The target is a DUF6673 domain-containing protein from Clostridium.

Target sequence: MKINGVELDLDLYDADIMDGYTEAMKKIDEKQKNKSIEGLSNGEIIRQECEMVFDFFNDVFGPGTDKKVFGDKTNIKICLNAFKQVVEYSASISKDLAKLYKIK

Starting antibody Fv, with heavy and light chains each numbered sequentially: VH: QVQLVQSGAEVKKPGASVKVSCKASGYLIEIYFTNWMRQAPGQGLEWMGWILPNLDYITYADKFQGRVTFTLDTSISTAYMELSRLRSDDTAVYYCARSIWIRIGRALDYWGQGTLVTVSS VL: DVVMTQSPLSLPVTLGQPASISCRSSQSVLELFGNSLLHWYLQKPGQSPQLLIYLVSERASGVPDRFSGSGSGTDFTLKISRVEAEDVGVYYCMQDDGTSRTFGQGTKLEIK

Here is the predicted structure of the unmutated complex.
């Protein structure tokens, strides 16, 4: 898949890659559940959200991926769009896997 | 702490419009989905749609398409739901609720206190 | 449209006894990598709904472990191992099919 001009490979048909992806999704969900924004400025809140996406991309695609995809920008719209594309790709694979298990 | 505070109860005549506000605190309203639900007296919950402007998402449930409008004013951290051409069967408590747009967390984790809209002639 | 059907609609329970609420969908609930997009809410008397269980079995923050969820496909279950007075209210399941959200009609839990 191509995200912000960067070609990223995520073979969710592979069991080990699927396990890594699933673990990264659990981590970002737990970060969202446990985060606190008390006393933070709007800029600090944006940075906190973007850093969760950076960590997700590094967990899924390997160290340094956040720098390749996002550069030096900490932009919430860019981060959410990138994360959306990964989630939409994963949803398409989930549908394909459901079809493969429908033997007839 | 995350909190959603809605505007007060409204009494409307059939054919009018109502605009319900939902003020968010404890998070940036523009980076989460704001969902709208309603609950008619003695009835269950009904999803009306959601908005996430950073991704240019606005979805209205089919039943409300053409009558409902969602807007957001990020400067005052407030979401709005406007329902037009009101009918008596639009009498309900209207709720806003937040959802995390991340796939795993699209549940409605925080809800407003509800706004009663009564439509009577 | 996906229709969610709960049973029972009324559930009187003796304090300390288990309770079980069924939620059945008219179509397989959307599943992403083993996670069905099915959630449970509790609306206590005079209150707004609150999230109880998400993704079939994950307890929301602060929800006691006497609450558990299970199921897949079209059939889902919420269980309370020992009902307490604070558990009174209406329980709703909700599915997410990617484009809309549909609630069950609710199960009213009461202490008898």
């Amino acid at each position: 898949m191509k995200i912000n001009g960067v070609e990223l490979d995520l073979d969710l048909y592979d069991a080990d890659i699927m396990d890594g992806y699933t673990e990264a999704m659990k981590k970002i969900d737990e970060k969202q559940k446990n985060k606190s924004i008390e006393g933070l400025s709007n800029g600090e809140i944006i940075r906190q959200e973007c850093e969760m996406v950076f960590d997700f991309f590094n967990d899924v695609f390997g160290p340094g991926t956040d720098k390749k995809v996002f550069g030096d920008k900490t932009n919430i719209k860019i981060c959410l769009n990138a994360f959306k594309q990964v989630v939409e790709y994963s949803a398409s694979i989930s549908k394909d896997l459901a079809k493969l298990y429908k033997i007839k | 702490q995350v909190q959603l505070v809605q505007s007060g109860a409204e009494v409307k005549k059939p054919g009018a419009s109502v605009k319900v506000s939902c003020k968010a605190s404890g998070y940036l309203i523009e980076i989460y989905f704001t969902n709208w639900m309603r609950q008619a007296p003695g009835q269950g919950l009904e999803w009306m749609g959601w908005i996430l402007p950073n991704l240019d998402y606005i979805t209205y449930a089919d039943k409300f398409q053409g009558r409902v409008t969602f807007t957001l004013d990020t400067s005052i951290s407030t979401a709005y739901m406007e329902l037009s051409r009101l009918r008596s069967d639009d009498t309900a408590v209207y709720y806003c609720a937040r959802s995390i747009w991340i796939r795993i967390g699209r549940a409605l984790d925080y809800w407003g206190q509800g706004t009663l809209v009564t439509v009577s002639s | 449209d996906v229709v969610m059907t709960q049973s029972p609609l009324s559930l009187p329970v003796t304090l300390g006894q288990p309770a079980s609420i069924s939620c059945r969908s008219s179509q397989s609930v959307l599943e992403l990598f083993g996670n069905s997009l099915l959630h449970w809410y509790l609306q206590k008397p005079g209150q707004s709904p609150q999230l109880l269980i998400y993704l079939v079995s994950e307890r929301a923050s602060g929800v006691p472990d006497r609450f558990s969820g299970s199921g897949s496909g079209t059939d889902f279950t919420l269980k309370i191992s020992r009902v307490e007075a604070e558990d009174v209210g209406v329980y709703y399941c909700m599915q997410d099919d990617g484009t809309s959200r549909t609630f069950g009609q609710g199960t009213k839990l009461e202490i008898k």

All structures and binding effects here are computed estimates that still need experimental confirmation.

## Trial 1: light 33

Light Phe33 lies against target Leu12, Met18, Ser90 and Ser94, with a backbone hydrogen bond to Ser94. How does light Phe33→Ala fare against the starting design?

It is predicted to fare far better and becomes the parent sequence, the base for further substitutions. Alanine touches target Thr22 and Met25, while light Leu30 gains target Ala91 and Lys95, and light Leu32 gains target Ser90. Heavy Tyr57 loses its hydrogen bond to target Glu88, but the smaller side chain probably lets CDR-L1 settle more comfortably.

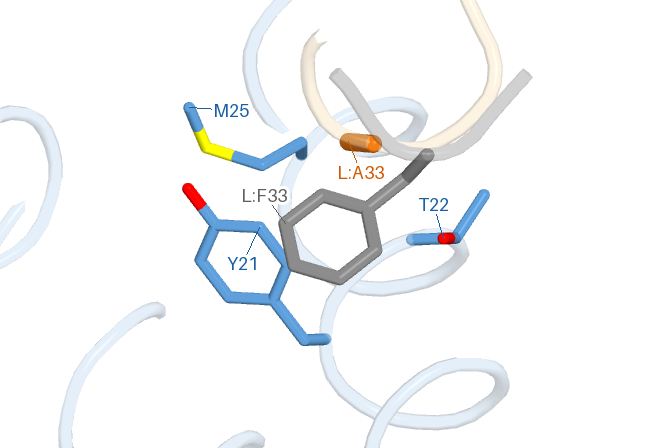
Light Phe33→Ala, with the old binder laid onto the new pose, shows the old side chain in gray, the new in orange, and target Tyr21, Thr22 and Met25 in blue. Dashes in these pictures mark polar contacts in a single prediction; a bond that most other predictions lack is treated as absent in the text.

## Trial 2: light 31

Light Glu31 makes a backbone hydrogen bond to target Ser94. Where does light Glu31→Gly land relative to the parent sequence?

It lands far below in the predictions and is dropped. Glycine holds no steady contact, and the pose shifts. Light Tyr54 reaches target Lys33, but light Leu30 loses target Ala91 and Lys95, and light Ala33 loses target Met25. Glycine's flexibility may unsettle the loop.

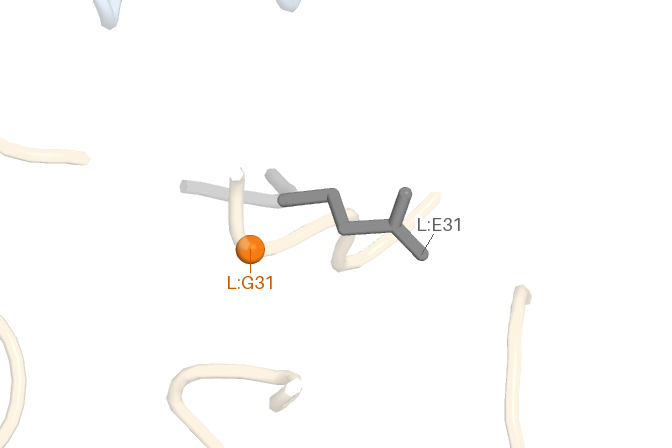
Light Glu31→Gly is shown with no target residue close enough to draw.

## Trial 3: light 33

Light Ala33 touches target Thr22 and Met25. Would light Ala33→Ile leave binding unaffected?

No, predicted binding drops, so alanine stays. Isoleucine meets target Met18, Ser90 and Ser94, much as phenylalanine does. Light Leu30 loses target Ala91 and Lys95, and heavy Ile104 trades target Met25 for Lys33. The added bulk seems to undo the seating that alanine allows.

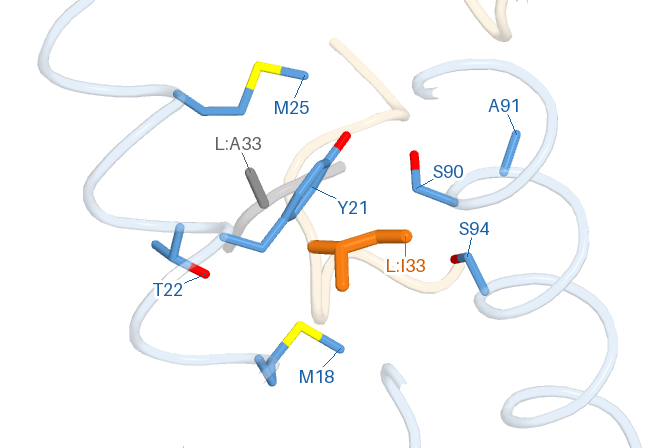
Light Ala33→Ile is shown with target residues including Met18, Thr22, Met25, Ser90 and Ser94.

## Trial 4: heavy 55, light 31

Heavy Leu55 rests on target Leu80, Asn81 and Lys84, and light Glu31 has its backbone bond to target Ser94. Is heavy Leu55→Tyr/light Glu31→Arg a tighter or a looser binder?

It is modelled as looser, and the parent sequence stands. Arginine keeps the backbone bond, but tyrosine finds no lasting contact, although heavy Leu28 gains target Ile46 and heavy Leu52 gains target Leu80. Losing the packing of heavy Leu55 may be the cost, but the charge reversal could also contribute.

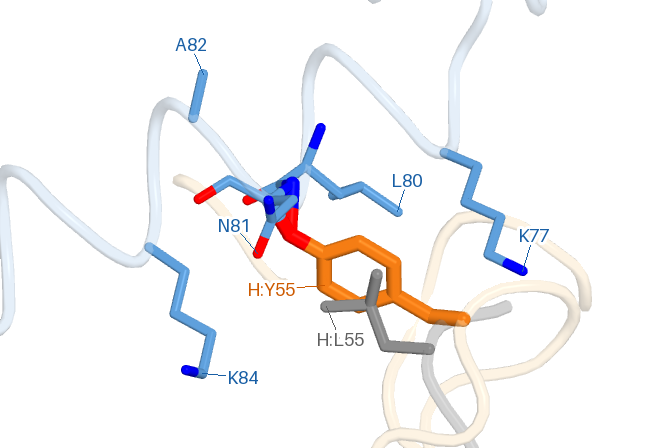
Heavy Leu55→Tyr is shown with target Lys77, Leu80, Asn81, Ala82 and Lys84.

## Trial 5: heavy 27, light 34

Heavy Tyr27 grazes target Ile37, and light Gly34 has no regular partner on the target. What does heavy Tyr27→Trp/light Gly34→Thr do to affinity?

It reduces computed affinity, and neither substitution is kept. Tryptophan still only grazes target Ile37, while threonine reaches target Met18. Heavy Tyr32 gains a hydrogen bond to target Glu49, and light Leu32 meets target Val87. These gains do not explain the decline, and either substitution could be responsible.

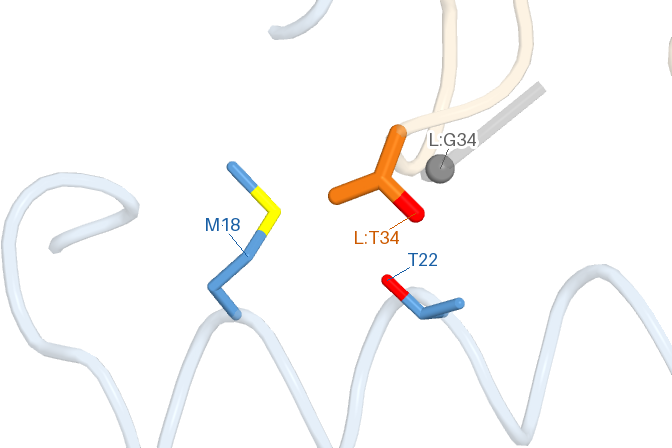
Light Gly34→Thr is shown with target Met18 and Thr22.

## Trial 6: heavy 57 and 101

Heavy Tyr57 leans on target Lys84, and heavy Trp101 on target Leu80. How does heavy Tyr57→Asp/Trp101→Leu fare against the parent sequence?

It is predicted to fare better, and both substitutions are carried forward. Aspartate forms a salt bridge with target Lys84, leucine touches target Leu80 and Lys84, and heavy Ile102 gains target Val53. Charge pairing and a less bulky fit against the helix may both help, though neither is tested alone.

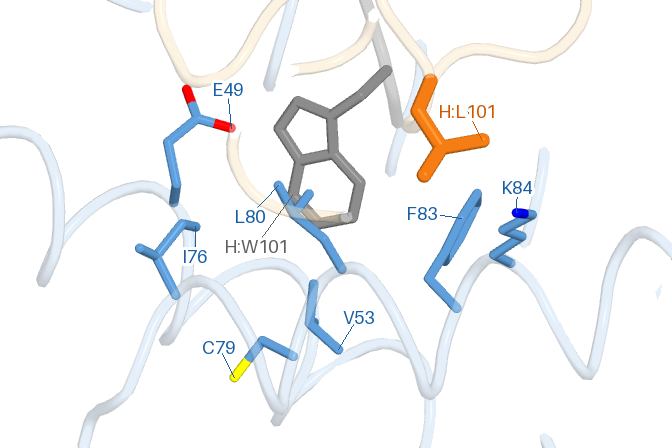
Heavy Trp101→Leu is shown with target residues including Val53, Leu80, Phe83 and Lys84.

## Trial 7: heavy 101 and 103

Heavy Leu101 touches target Leu80 and Lys84. Heavy Arg103 lies along target Asp29, Gln32 and Lys33, forming a salt bridge with Asp29. Where does heavy Leu101→Tyr/Arg103→Lys land?

The prediction puts it below the parent sequence, which is retained. Tyrosine adds target Phe83 and heavy Leu28 gains target Ile46, but lysine touches only target Asp29, without the salt bridge. Losing arginine's reach and broad charged group is a plausible cause, though tyrosine's bulk may also matter.

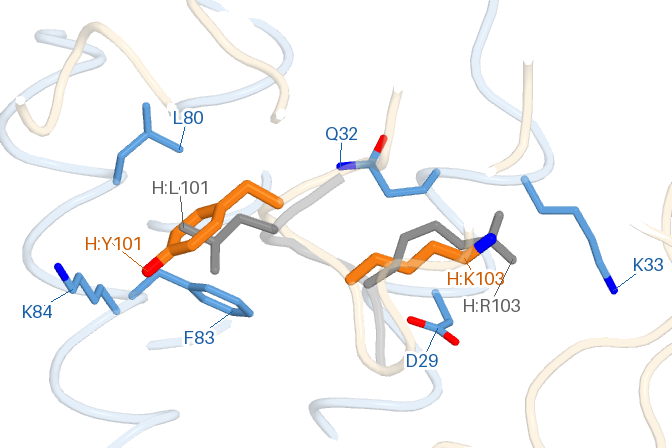
Heavy Leu101→Tyr/Arg103→Lys is shown with target Asp29, Gln32, Lys33, Leu80, Phe83 and Lys84.

## Trial 8: light 33

In the current parent sequence, light Ala33 sits against target Tyr21, Thr22 and Met25. Would binding be unaffected by light Ala33→His?

No, binding is expected to drop, and alanine remains. Histidine keeps only target Tyr21. Light Leu30 loses target Ala91, light Leu32 loses target Ser90 and heavy Ile102 loses target Val53, although heavy Ile31 gains target Leu80. The ring probably takes up room the loop needs to sit close.

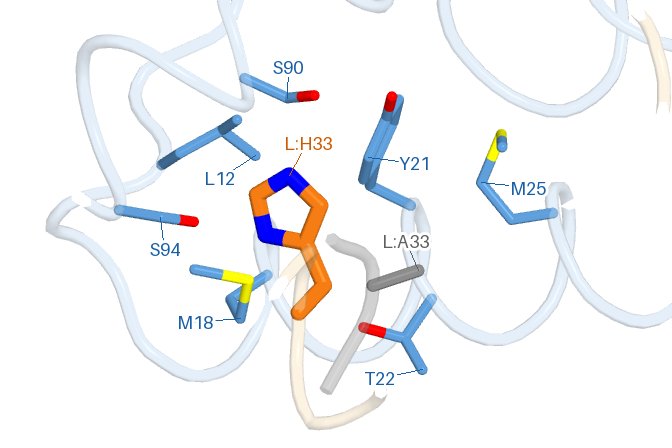
Light Ala33→His is shown with target residues including Tyr21, Thr22, Met25 and Ser90.

## Trial 9: heavy 28

Heavy Leu28, in CDR-H1, nestles against target Asn42 and Ile45. Does heavy Leu28→Asn make a tighter or a looser binder?

It is predicted to be far looser and is discarded. The variant cannot be placed reliably on the target, so its contacts are unknown. Asparagine is close to leucine in size but polar, which suggests that nonpolar contact with target Ile45 helps anchor the antibody.

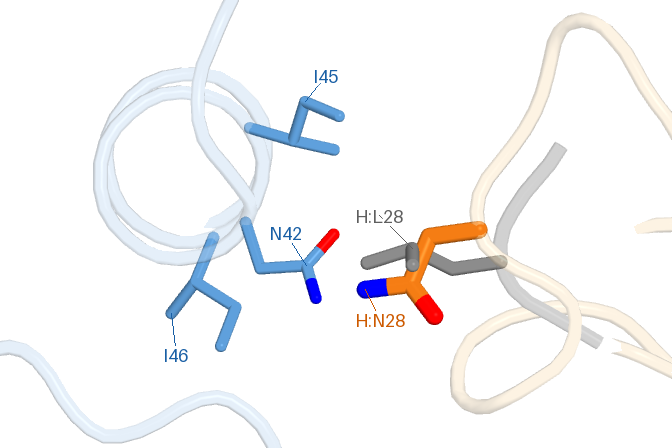
Heavy Leu28→Asn is shown with target Asn42, Ile45 and Ile46.

## Trial 10: heavy 31

Heavy Ile31 contacts target Glu49 and Ile76. What happens to affinity with heavy Ile31→Trp?

Predicted affinity falls sharply, so isoleucine stays. Tryptophan touches target Ile76, Lys77 and Leu80, while heavy Leu28 loses target Asn42 and heavy Leu55 loses target Asn81 and Lys84. The large ring may act as a wedge, lifting neighboring side chains off the target.

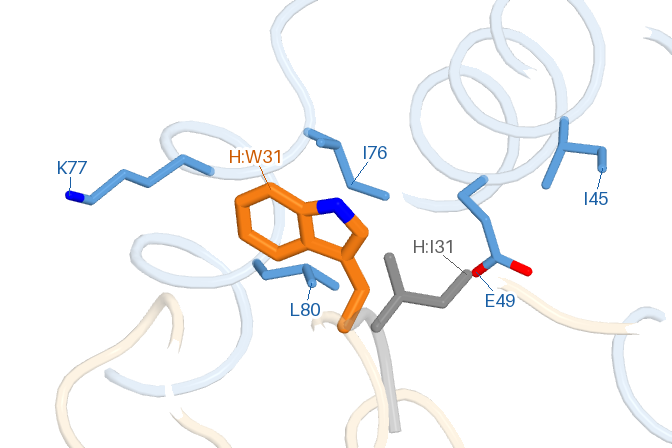
Heavy Ile31→Trp is shown with target Ile45, Glu49, Ile76, Lys77 and Leu80.

## Trial 11: heavy 27

Heavy Tyr27 makes only glancing contact with target Ile37. How does heavy Tyr27→Phe fare?

It fares about equally in the predictions, and the parent sequence keeps tyrosine. Phenylalanine brushes target Ile37 just as lightly, so the hydroxyl group appears to contribute little.

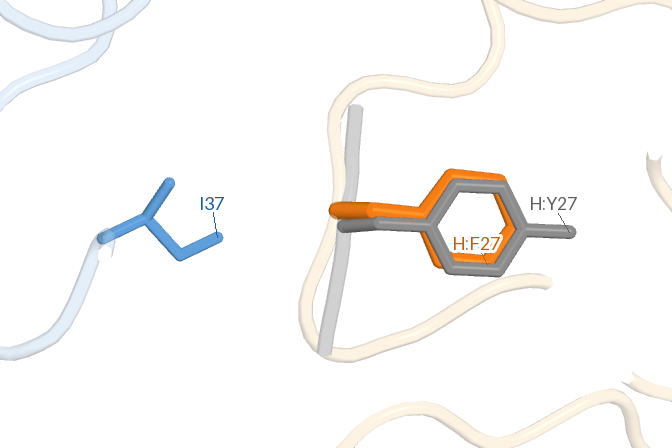
Heavy Tyr27→Phe is shown with target Ile37.

## Trial 12: light 33

Light Ala33 still contacts target Tyr21, Thr22 and Met25. Where does light Ala33→Tyr land relative to the parent sequence?

It is computed to land below and is set aside. Tyrosine touches the same residues, so the contacts alone do not explain the result. It does fit a preference for a small side chain, since phenylalanine, isoleucine and histidine also trail alanine.

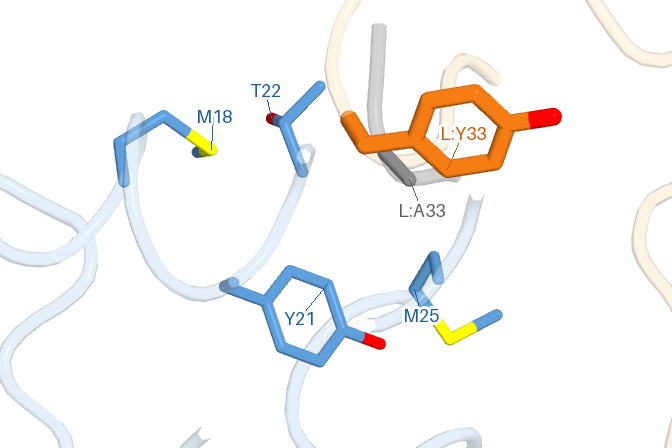
Light Ala33→Tyr is shown with target Met18, Tyr21, Thr22 and Met25.

## Trial 13: heavy 102

Heavy Ile102, in CDR-H3, sits among target Ile28, Val53, Leu80 and Phe83. Would heavy Ile102→Leu leave binding as it is?

No, predicted binding rises, and leucine joins the parent sequence. It keeps those contacts and adds target Gln32. Heavy Tyr32 gains a hydrogen bond to target Glu49, and heavy Leu55 reaches target Lys77. Branching farther from the backbone probably suits this hydrophobic pocket better, with no change in volume.

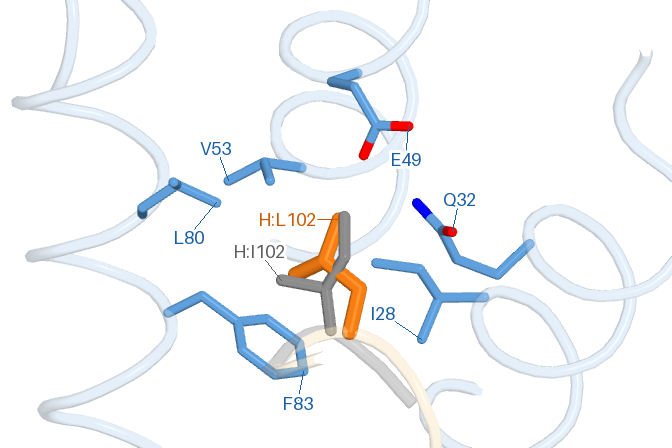
Heavy Ile102→Leu is shown with target Ile28, Gln32, Glu49, Val53, Leu80 and Phe83.

## Trial 14: heavy 102

Heavy Leu102 touches target Ile28, Gln32, Val53, Leu80 and Phe83. Is heavy Leu102→His tighter or looser?

It is modelled as looser, so leucine is retained. Histidine forms hydrogen bonds to target Gln32 and Glu49 but gives up Val53 and Leu80, and heavy Tyr32 loses its own bond to target Glu49. The new polar bonds apparently do not repay these losses.

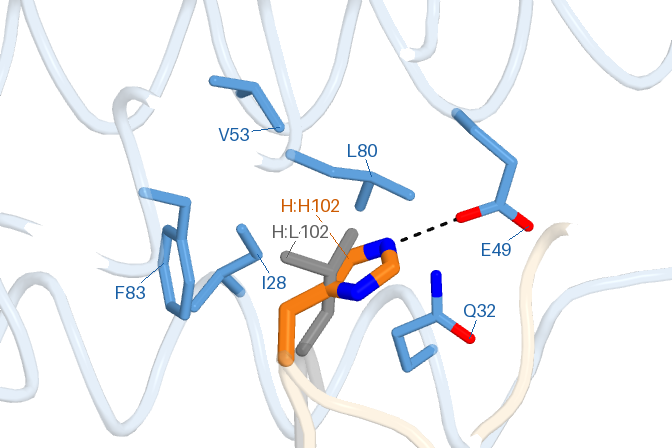
Heavy Leu102→His is shown with target Ile28, Gln32, Glu49, Val53, Leu80 and Phe83.

## Trial 15: light 97

Light Asp97, in CDR-L3, has a backbone hydrogen bond to target Lys95. What does light Asp97→Asn do to affinity?

It leaves predicted affinity about the same, and the parent sequence is unchanged. Asparagine keeps the backbone bond, which suggests that the negative charge matters little here.

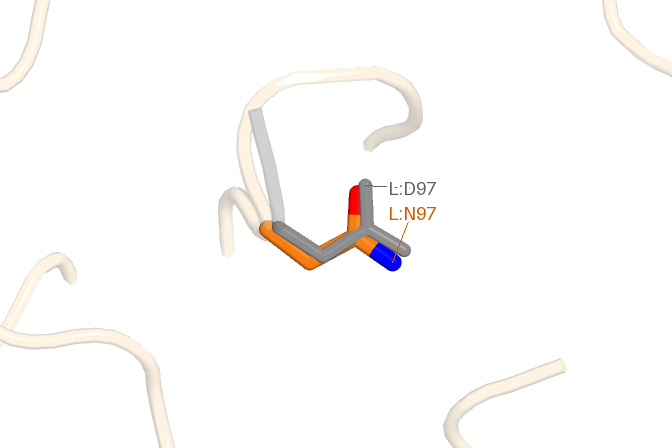
Light Asp97→Asn is shown with no target residue near enough to draw.

## Trial 16: heavy 102

Heavy Leu102 remains surrounded by target Ile28, Gln32, Val53, Leu80 and Phe83. How does heavy Leu102→Trp fare?

It is predicted to fare far worse and is not kept. Tryptophan forms a hydrogen bond to target Glu49 and retains the pocket contacts except Leu80. Heavy Tyr32 loses its bond to target Glu49, heavy Leu55 loses target Lys77, and heavy Arg103 loses its packing against target Asp29. The ring is probably too large to fit without disturbing its neighbors.

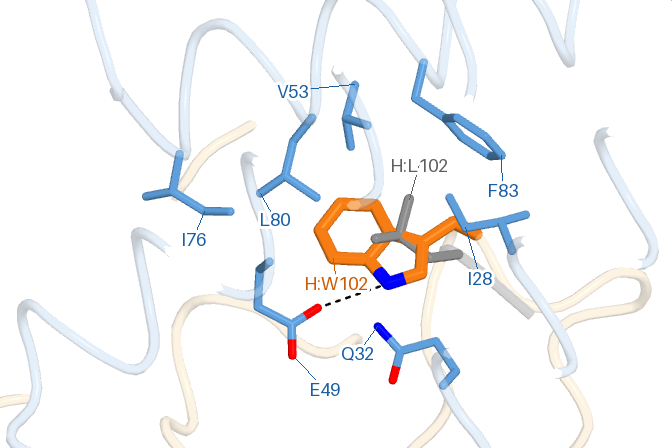
Heavy Leu102→Trp is shown with target residues including Ile28, Glu49, Val53, Leu80 and Phe83.

## What the predictions favor

The best design carries heavy Tyr57→Asp/Trp101→Leu/Ile102→Leu and light Phe33→Ala. It is predicted to be far better than the start, with a confidently modelled interface.

Final sequence: VH: QVQLVQSGAEVKKPGASVKVSCKASGYLIEIYFTNWMRQAPGQGLEWMGWILPNLDDITYADKFQGRVTFTLDTSISTAYMELSRLRSDDTAVYYCARSILLRIGRALDYWGQGTLVTVSS VL: DVVMTQSPLSLPVTLGQPASISCRSSQSVLELAGNSLLHWYLQKPGQSPQLLIYLVSERASGVPDRFSGSGSGTDFTLKISRVEAEDVGVYYCMQDDGTSRTFGQGTKLEIK

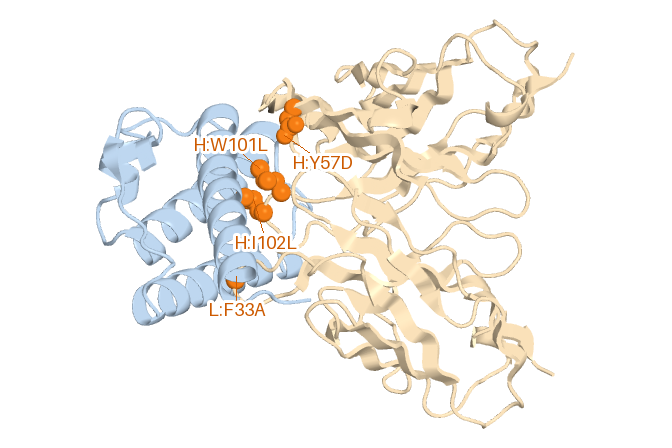
The final complex shows the target in pale blue, the binder in pale orange, and side chains that differ from the start as orange spheres.

On this largely helical site, the predictions favor medium-sized aliphatic side chains. Leucine is the best residue tried at heavy 102, facing target Ile28, Val53, Leu80 and Phe83. Heavy Leu28 and Ile31 extend the nonpolar contact to target Ile45 and Ile76. Heavy Leu55 and Leu101 cover target Leu80 and Lys84, though their support comes only from paired substitutions.

The favored design also pairs charges, heavy Asp57 with target Lys84 and heavy Arg103 with target Asp29, although neither effect is isolated. Heavy Tyr32, never varied, adds hydrogen bonds to target Lys35 and Glu49. In the light chain, the predictions favor small Ala33 and keeping Glu31 with its backbone bond to target Ser94. Heavy 27 and light 97 tolerate conservative substitutions.

The predictions argue against bulk at light 33, glycine at light 31, tryptophan at heavy 31 or 102, and polar replacements for the leucines at heavy 28 and 102.